Mutations in a minibinder against a Pediococcus IpaB EvcA family protein

The target, an IpaB EvcA family protein from Pediococcus, is represented by this sequence: MSDIKLNSEVKELLDEVNEKISGEVTFDYGTEKSGYVRYDQSYQSWQNGDLIIHVKDITAPNYTVSHELRHALLDATGYPMISFNLTSGHQDFDEQLMIVTTTLYDTVTHLNIYNWQKSHGLLTNEVQTEYLKGVQQTIKPEEKGKMDGMMHLRLLTLLDALVFYGNDFDKVADQFQLDYPISLQGAQKVYQELIQKPVDSPFALRRTVVKAFEAFDAQLERWNLPTVGGKEFVTLGSVFSNRQLRLEVRQLFQISHSEIQDKATKQRAYIGIGVTDQQNAFVLPTPPQNKSEVFFKHMYGMSIKDLFEQLNLPYSVR

The starting binder has this sequence: NIEKKEEYHTKKYDIVLIEYSDGSAKLTVRNKNGFEVVQEISADDDDEFLRFLFRFFLLLALRN

Folding the sequences together gives this model.
């Protein structure tokens, strides 16, 4: 068993998470010390109401543990989560879409999480060096003046780096400009869209995730590259005011018959998309045969609260 | 030596996939304005992650 010592700030955060969950947090430490930090070095799982934080790499255990604890705290306090209710019909493609869109979602949460870690002394010079090495382990330098199939990965990776360094970005700017000039420019455009307002509430998180899916695809379009389509593929948890819960479904959502399949039925999905943001907020059950018009007329007339509770759809109240 | 050549035409892209007898491959994705991106895999490339990215890029282009 590794002799890992968590500092006082991390222990206080641990106590806060333990207060918010029904069970308790436990840790499963690995033995790897790669000398860099990266998102794939840790993860969370649940067992009998307990949260298990798996720290596969112990290069920077206070950074990694606090990072995972902050994710858990946001989840436990009503911050919207993503889910994957659609399939392209190709399992490996779905898995890659899930990785890309989950990474993008997580980077938006990092606007909150890295800020907390920085203000609590957890983003030390050593951690910042280890993070840079993690970037360099993930993406290869661009060939001069050329784009390739790695541009999606470079855009994701550099976007998270901009969020991680924040005001300290000057420390790495010359290196990133040398290695990733096209991708850095694109990542800066996406980043600017994400920092317009702080990510300090469930509503702010949701709004910024929608912007992230939009801005990411807009940047791919500027590069003449295929878009990911995260707004349609990803179901994003809803945040409603009490007034919105009393509105009719038609006032907040449009039901769309997608070309993408419902994962459960393998038939083309019916998706509730927000009328304002065009974000997939839920996937509907298939309507009864030959009665789709009546089925949808009924659903459009329901209150938001009645629909979400009848379908057991998660939501937060702001 | 070309072993397999596939062409696809979507609303947004003209796509050419060429697989060579030595195991190398070339994917060209061109938009309607003639801008194109080329991704290649060499015969000596044994990185399964690069081959997965190659397929992902193809499937993204086909969906658009």

All structures and effects on binding described here are computed, not measured.

1. The first variant carries Asn31→Gln + Leu60→Lys, in the binder's third strand and its helix. Neither original residue has definable contacts, because the starting design cannot be placed reliably on the target. The variant's affinity is estimated to be lower than that of the starting design, which remains the running best. Its placement is also uncertain, so structure offers no explanation.

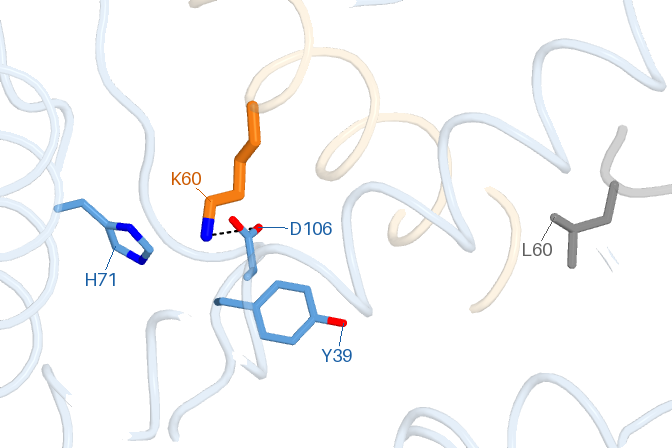
Leu60→Lys near the target's Tyr39, His71 and Asp106, with the old binder laid onto the new pose, the old side chain gray, the new one orange and target residues blue. Dashes in these pictures mark polar contacts in a single prediction; the text goes by what most predictions agree on, which may be fewer bonds.

2. Leu53→Phe alters a helix residue whose contacts are likewise undefined. In simulations of the complex, the variant is predicted to bind far more favorably, and it becomes the running best. The binder now has a well-defined position, with Phe53 against the target's Val100, Met150, His152, Leu153 and Leu156. The larger, flat ring probably fills this mostly hydrophobic pocket more completely than leucine and anchors the helix.

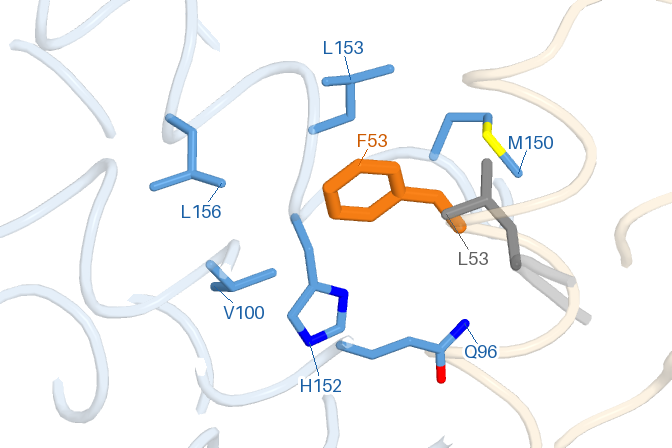
Leu53→Phe with the target's Val100, Met150, His152, Leu153 and Leu156.

3. Gln39→Ser shortens a fourth-strand residue that lies against the target's Gly149 and Met150 and hydrogen-bonds to the Gly149 backbone. After this mutation, the binder is predicted to bind more loosely, and Gln39 stays. Serine only grazes the two residues and is probably too short to make the hydrogen bond. New contacts elsewhere, binder Val37 with target Leu225 and binder Phe56 with target His152, apparently do not compensate.

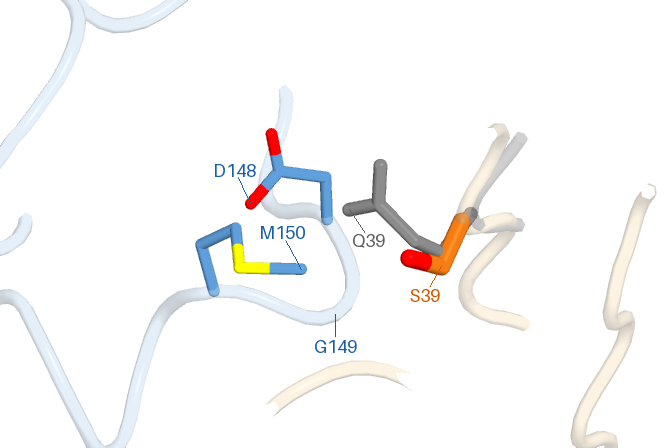
Gln39→Ser with the target's Asp148, Gly149 and Met150.

4. Val37→Tyr + Asp47→Ile changes a fourth-strand valine resting on the target's Met147 and Asp148, and a loop aspartate that brushes the target's Lys140. The estimated affinity is far below that of the running best, and the pair is discarded. The complex no longer has a dependable arrangement. Tyrosine may crowd the target loop, or removing a negative charge near the lysine may matter, but the effects cannot be separated.

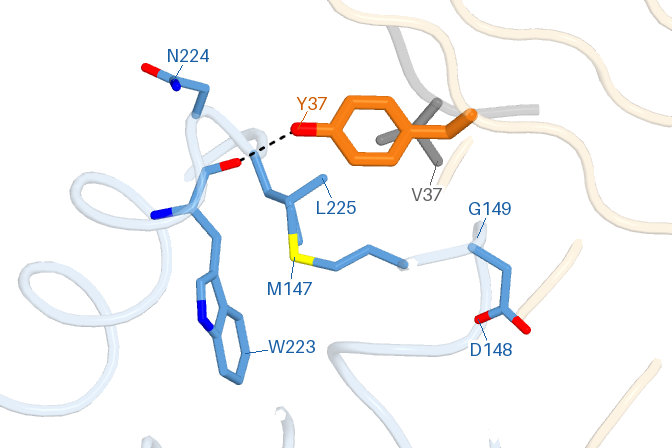
Val37→Tyr with the target's Met147, Asp148 and Leu225.

5. In Tyr13→Met + Leu59→Val, the second-strand tyrosine touches the target's Pro226 and hydrogen-bonds to its Leu225 backbone, while the helix leucine meets the target's Phe93. In the modelled complex, the variant is expected to bind far less favorably, and it is dropped. Met13 and Val59 keep the nonpolar contacts, but the tyrosine's hydrogen bond disappears. Binder Phe35 leaves target Met147, and binder Arg63 loses its bonds to the target backbone as its neighbor Asn64 bonds to target Thr227. The missing hydroxyl or valine's poor fit to helices could be responsible.

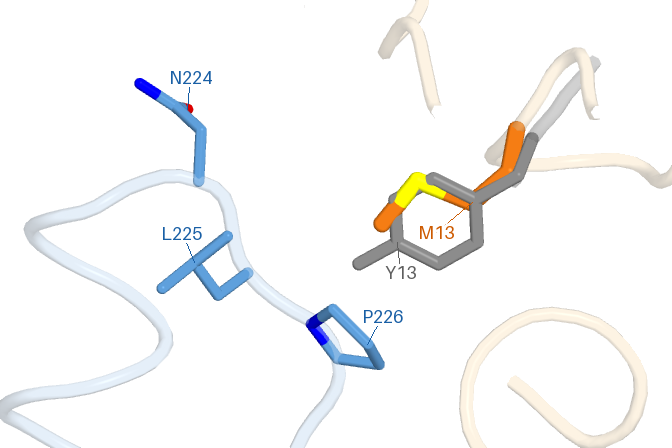
Tyr13→Met with the target's Asn224, Leu225 and Pro226.

6. Asn31→Phe + Leu60→Phe replaces an asparagine hydrogen-bonded to the target's Asn224 and a leucine nestled among its Phe93, His152, Pro226 and Val228. The resulting binder is expected to bind far more loosely, so both original residues stay. No reliable binding mode emerges. Phenylalanine cannot make the asparagine's side-chain hydrogen bond and may overfill the leucine's site, though neither mutation is tested alone.

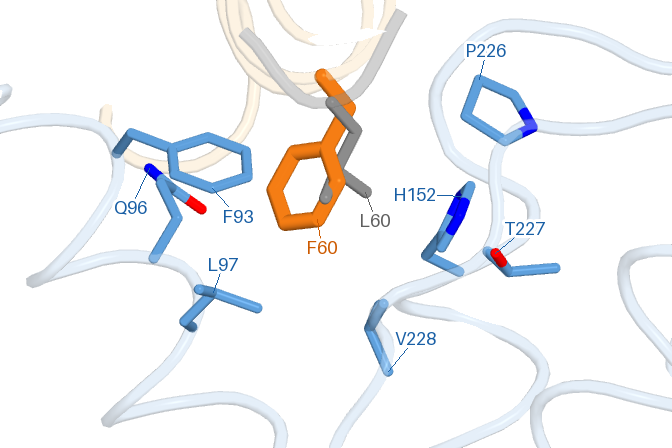
Leu60→Phe with the target's Phe93, His152, Pro226 and Val228.

7. Phe52→Leu + Arg63→Trp alters two helix residues. Phe52 contacts the target's Gln96, Ile99 and Val100, with a backbone hydrogen bond to Gln96. Arg63 lies against the target's Phe93 and bonds to the backbone of its Thr227 and Val228. The estimated affinity is close to that of the running best, which is retained. Leu52 touches only Gln96, while Trp63 exchanges the hydrogen bonds for packing with the target's Ser88, Phe93 and Ile260. Gains and losses may cancel.

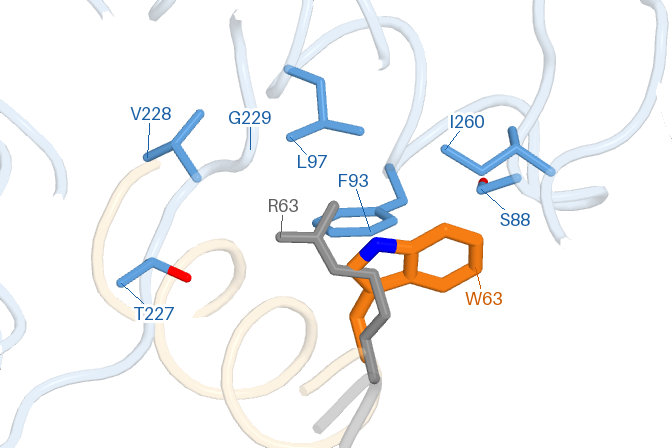
Arg63→Trp with the target's Ser88, Phe93, Thr227, Val228 and Ile260.

8. Ala61→Met enlarges a helix residue that only just reaches the target's Pro226. In simulations, the variant is predicted to bind far less favorably, and it is not kept. Met61 sits against Pro226, but binder Tyr13 loses its contact there, and binder Phe35 and Val37 leave target Met147. Methionine probably wedges the binder's strands out of position, at a cost that new contacts, including a salt bridge from binder Asp45 to target Lys140, do not repay.

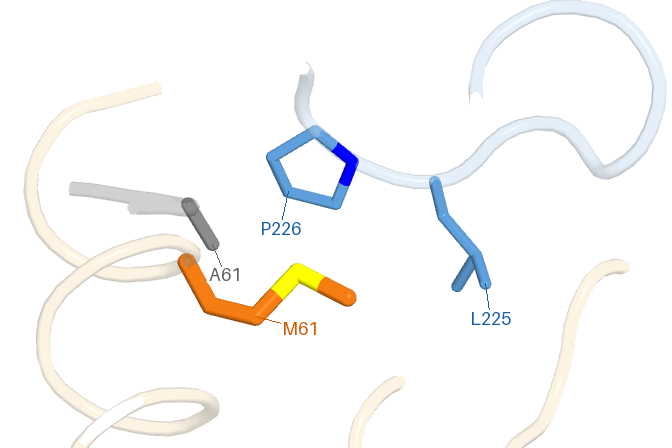
Ala61→Met with the target's Leu225 and Pro226.

9. Arg63→Pro removes the arginine that meets the target's Phe93 and the backbone of its Thr227 and Val228. After this mutation, the binder is predicted to bind far more loosely, and Arg63 is retained. The model can no longer place the binder with confidence. Since the Trp63 variant tolerates losing the same hydrogen bonds, the likelier cause is that proline distorts the end of the helix or cannot cover Phe93.

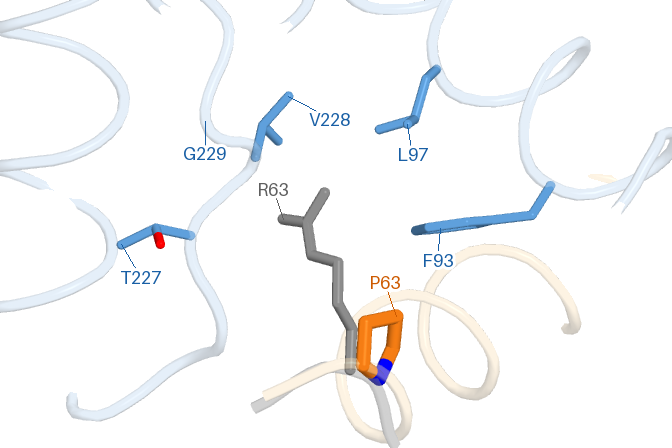
Arg63→Pro with the target's Phe93, Thr227 and Val228.

10. Arg55→Thr replaces a helix residue that forms a salt bridge with the target's Asp92. The variant's estimated affinity is close to that of the running best, and it is not adopted. Thr55 hydrogen-bonds to the target's Gln96 instead. The new bond may offset the loss, or the salt bridge may contribute little, as is common for those exposed to water.

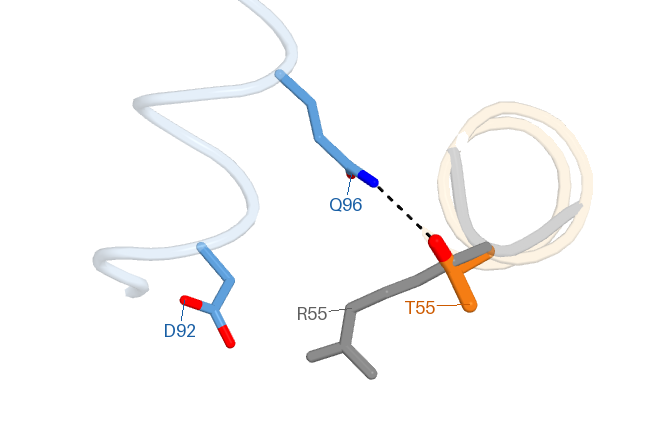
Arg55→Thr with the target's Asp92 and Gln96.

11. Phe57→Leu + Leu59→Asn changes two helix residues, the first touching the target's Gly149, His152, Leu225 and Pro226, and the second its Phe93. In simulations, the variant is predicted to bind more favorably, and it becomes the running best. Leu57 keeps only Gly149 and Pro226, while Asn59 stays against Phe93 and adds a hydrogen bond to target Gln96. Binder Phe52 loses its backbone bond to Gln96, and binder Val37 reaches target Leu225. The new polar partner or an easier fit at position 57 may help, but the credit belongs to the pair.

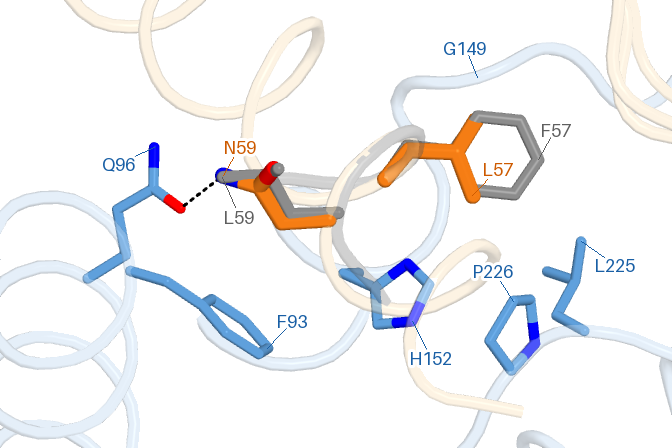
Phe57→Leu + Leu59→Asn with the target's Phe93, Gln96, Gly149, His152, Leu225 and Pro226.

12. Asn33→Lys alters a binder loop residue with no persistent target contact. After this mutation, the binder is expected to bind as before, and the running best stands. Lysine also finds no lasting partner, so its charge probably remains in solvent.

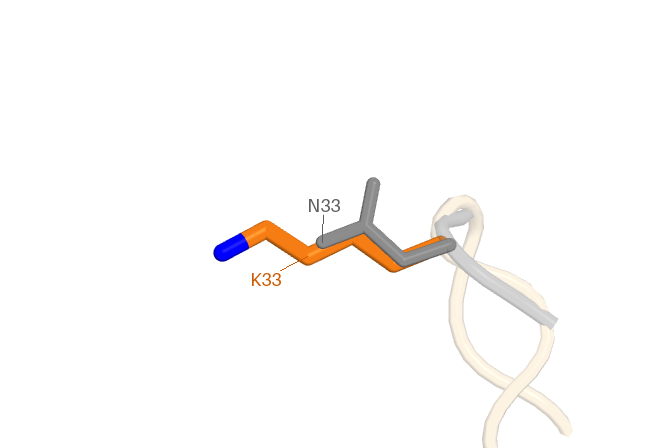
Asn33→Lys, with no target residue near enough to be drawn.

13. Arg63→His again replaces the arginine that contacts the target's Phe93 and bonds to its Thr227 and Val228 backbone. The estimated affinity is close to that of the running best, and the mutation is not carried forward. His63 lies against the target's His90 and Phe93, while binder Asn64 meets target Pro226 and takes over hydrogen bonding to Thr227. Arginine, tryptophan and histidine all reach Phe93, suggesting that this contact matters more than the particular side chain.

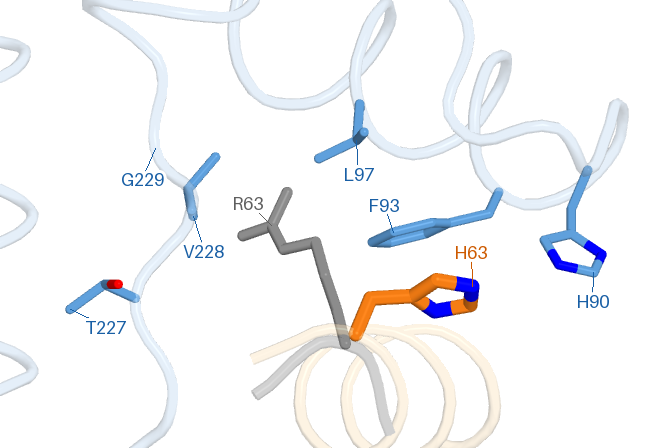
Arg63→His with the target's His90, Phe93, Thr227 and Val228.

14. Asn59→Asp puts a negative charge on the residue that touches the target's Phe93 and hydrogen-bonds to its Gln96. In the modelled complex, the variant is expected to bind about as favorably as the running best, which keeps Asn59. Aspartate preserves both interactions, probably because it has nearly the same shape and can also accept a hydrogen bond from glutamine.

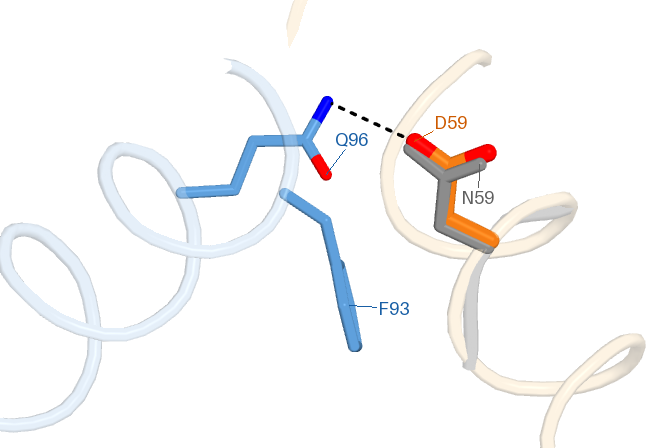
Asn59→Asp with the target's Phe93 and Gln96.

15. Asn33→Lys + Phe49→Ile combines the earlier loop mutation with replacement of a helix residue that contacts the target's Arg38, Thr138 and Leu153. The binder is predicted to bind as before, and neither mutation is kept. Lys33 again has no lasting partner, and Ile49 retains only Leu153. Because Asn33→Lys alone changes little, the ring's additional contacts appear dispensable.

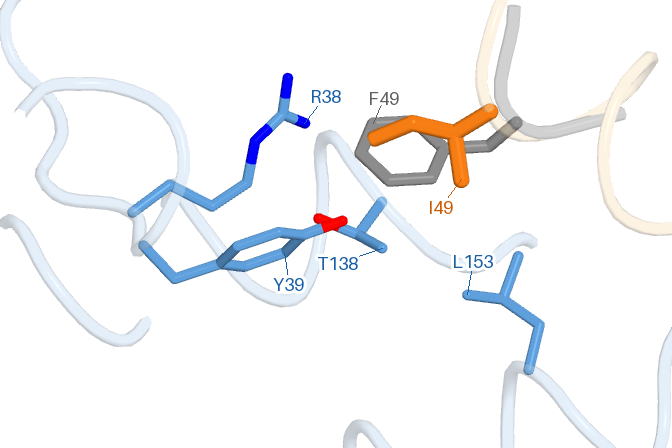
Phe49→Ile with the target's Arg38, Tyr39, Thr138 and Leu153.

16. Val37→Arg changes the strand residue that rests on the target's Met147, Asp148 and Leu225. The estimated affinity is lower than that of the running best, so valine stays. Arg37 keeps Met147 and Leu225 and bonds to the target's Trp223 backbone, but loses Asp148 despite their opposite charges. Binder Val38 gains a backbone hydrogen bond with target Gly149, while binder Phe35 leaves Met147. A bulky residue here may disturb the strand's fit, which would also be consistent with the Tyr37 variant.

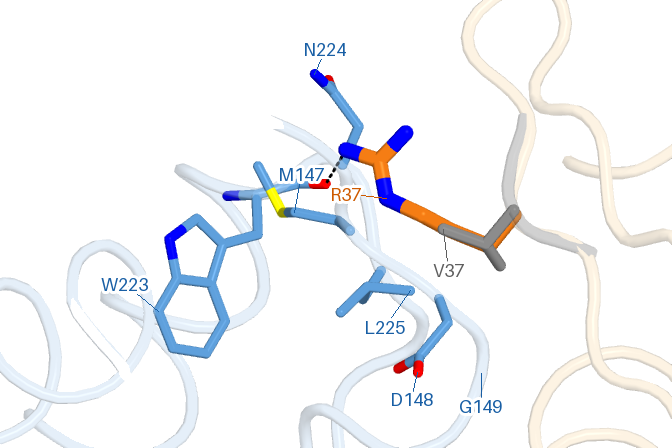
Val37→Arg with the target's Met147, Asp148, Trp223 and Leu225.

The best design overall carries Leu53→Phe + Phe57→Leu + Leu59→Asn. It has a confidently modelled interface and is predicted to bind far better than the starting design.

Its sequence is: NIEKKEEYHTKKYDIVLIEYSDGSAKLTVRNKNGFEVVQEISADDDDEFLRFFFRFLLNLALRN

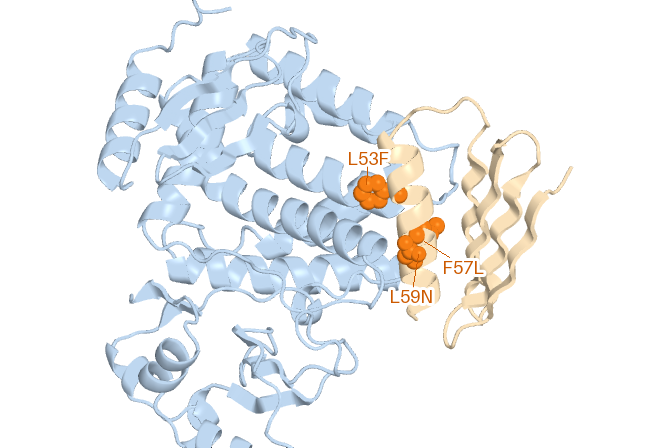
The final complex, with the target pale blue, the binder pale orange and the side chains that differ from the start as orange spheres.

The predictions favor a binder whose helix presents a hydrophobic face to the target. The clearest preference is for phenylalanine over leucine at binder position 53, in the target pocket lined by Val100, Met150, His152, Leu153 and Leu156. Binder Phe56 and Leu60 extend this face toward the target's Phe93 and Val228, although their individual contributions are untested. Leu57 is favored together with a short hydrogen-bonding residue at 59, either asparagine or aspartate, facing the target's Gln96.

On the binder's strands, the predictions favor a side chain long enough to reach the target's Gly149 backbone, as Gln39 does, and a compact valine at 37 beside the target's Met147. Binder Tyr13 and Asn31 contact the target loop from Asn224 to Pro226 and seem worth keeping, though both are changed only in pairs. Binder positions 33, 49 and 55 tolerate the substitutions tried, and 63 appears to accept several side chains that reach the target's Phe93. The predictions argue against shortening Gln39, adding bulk at 37 or 61, and placing proline at 63.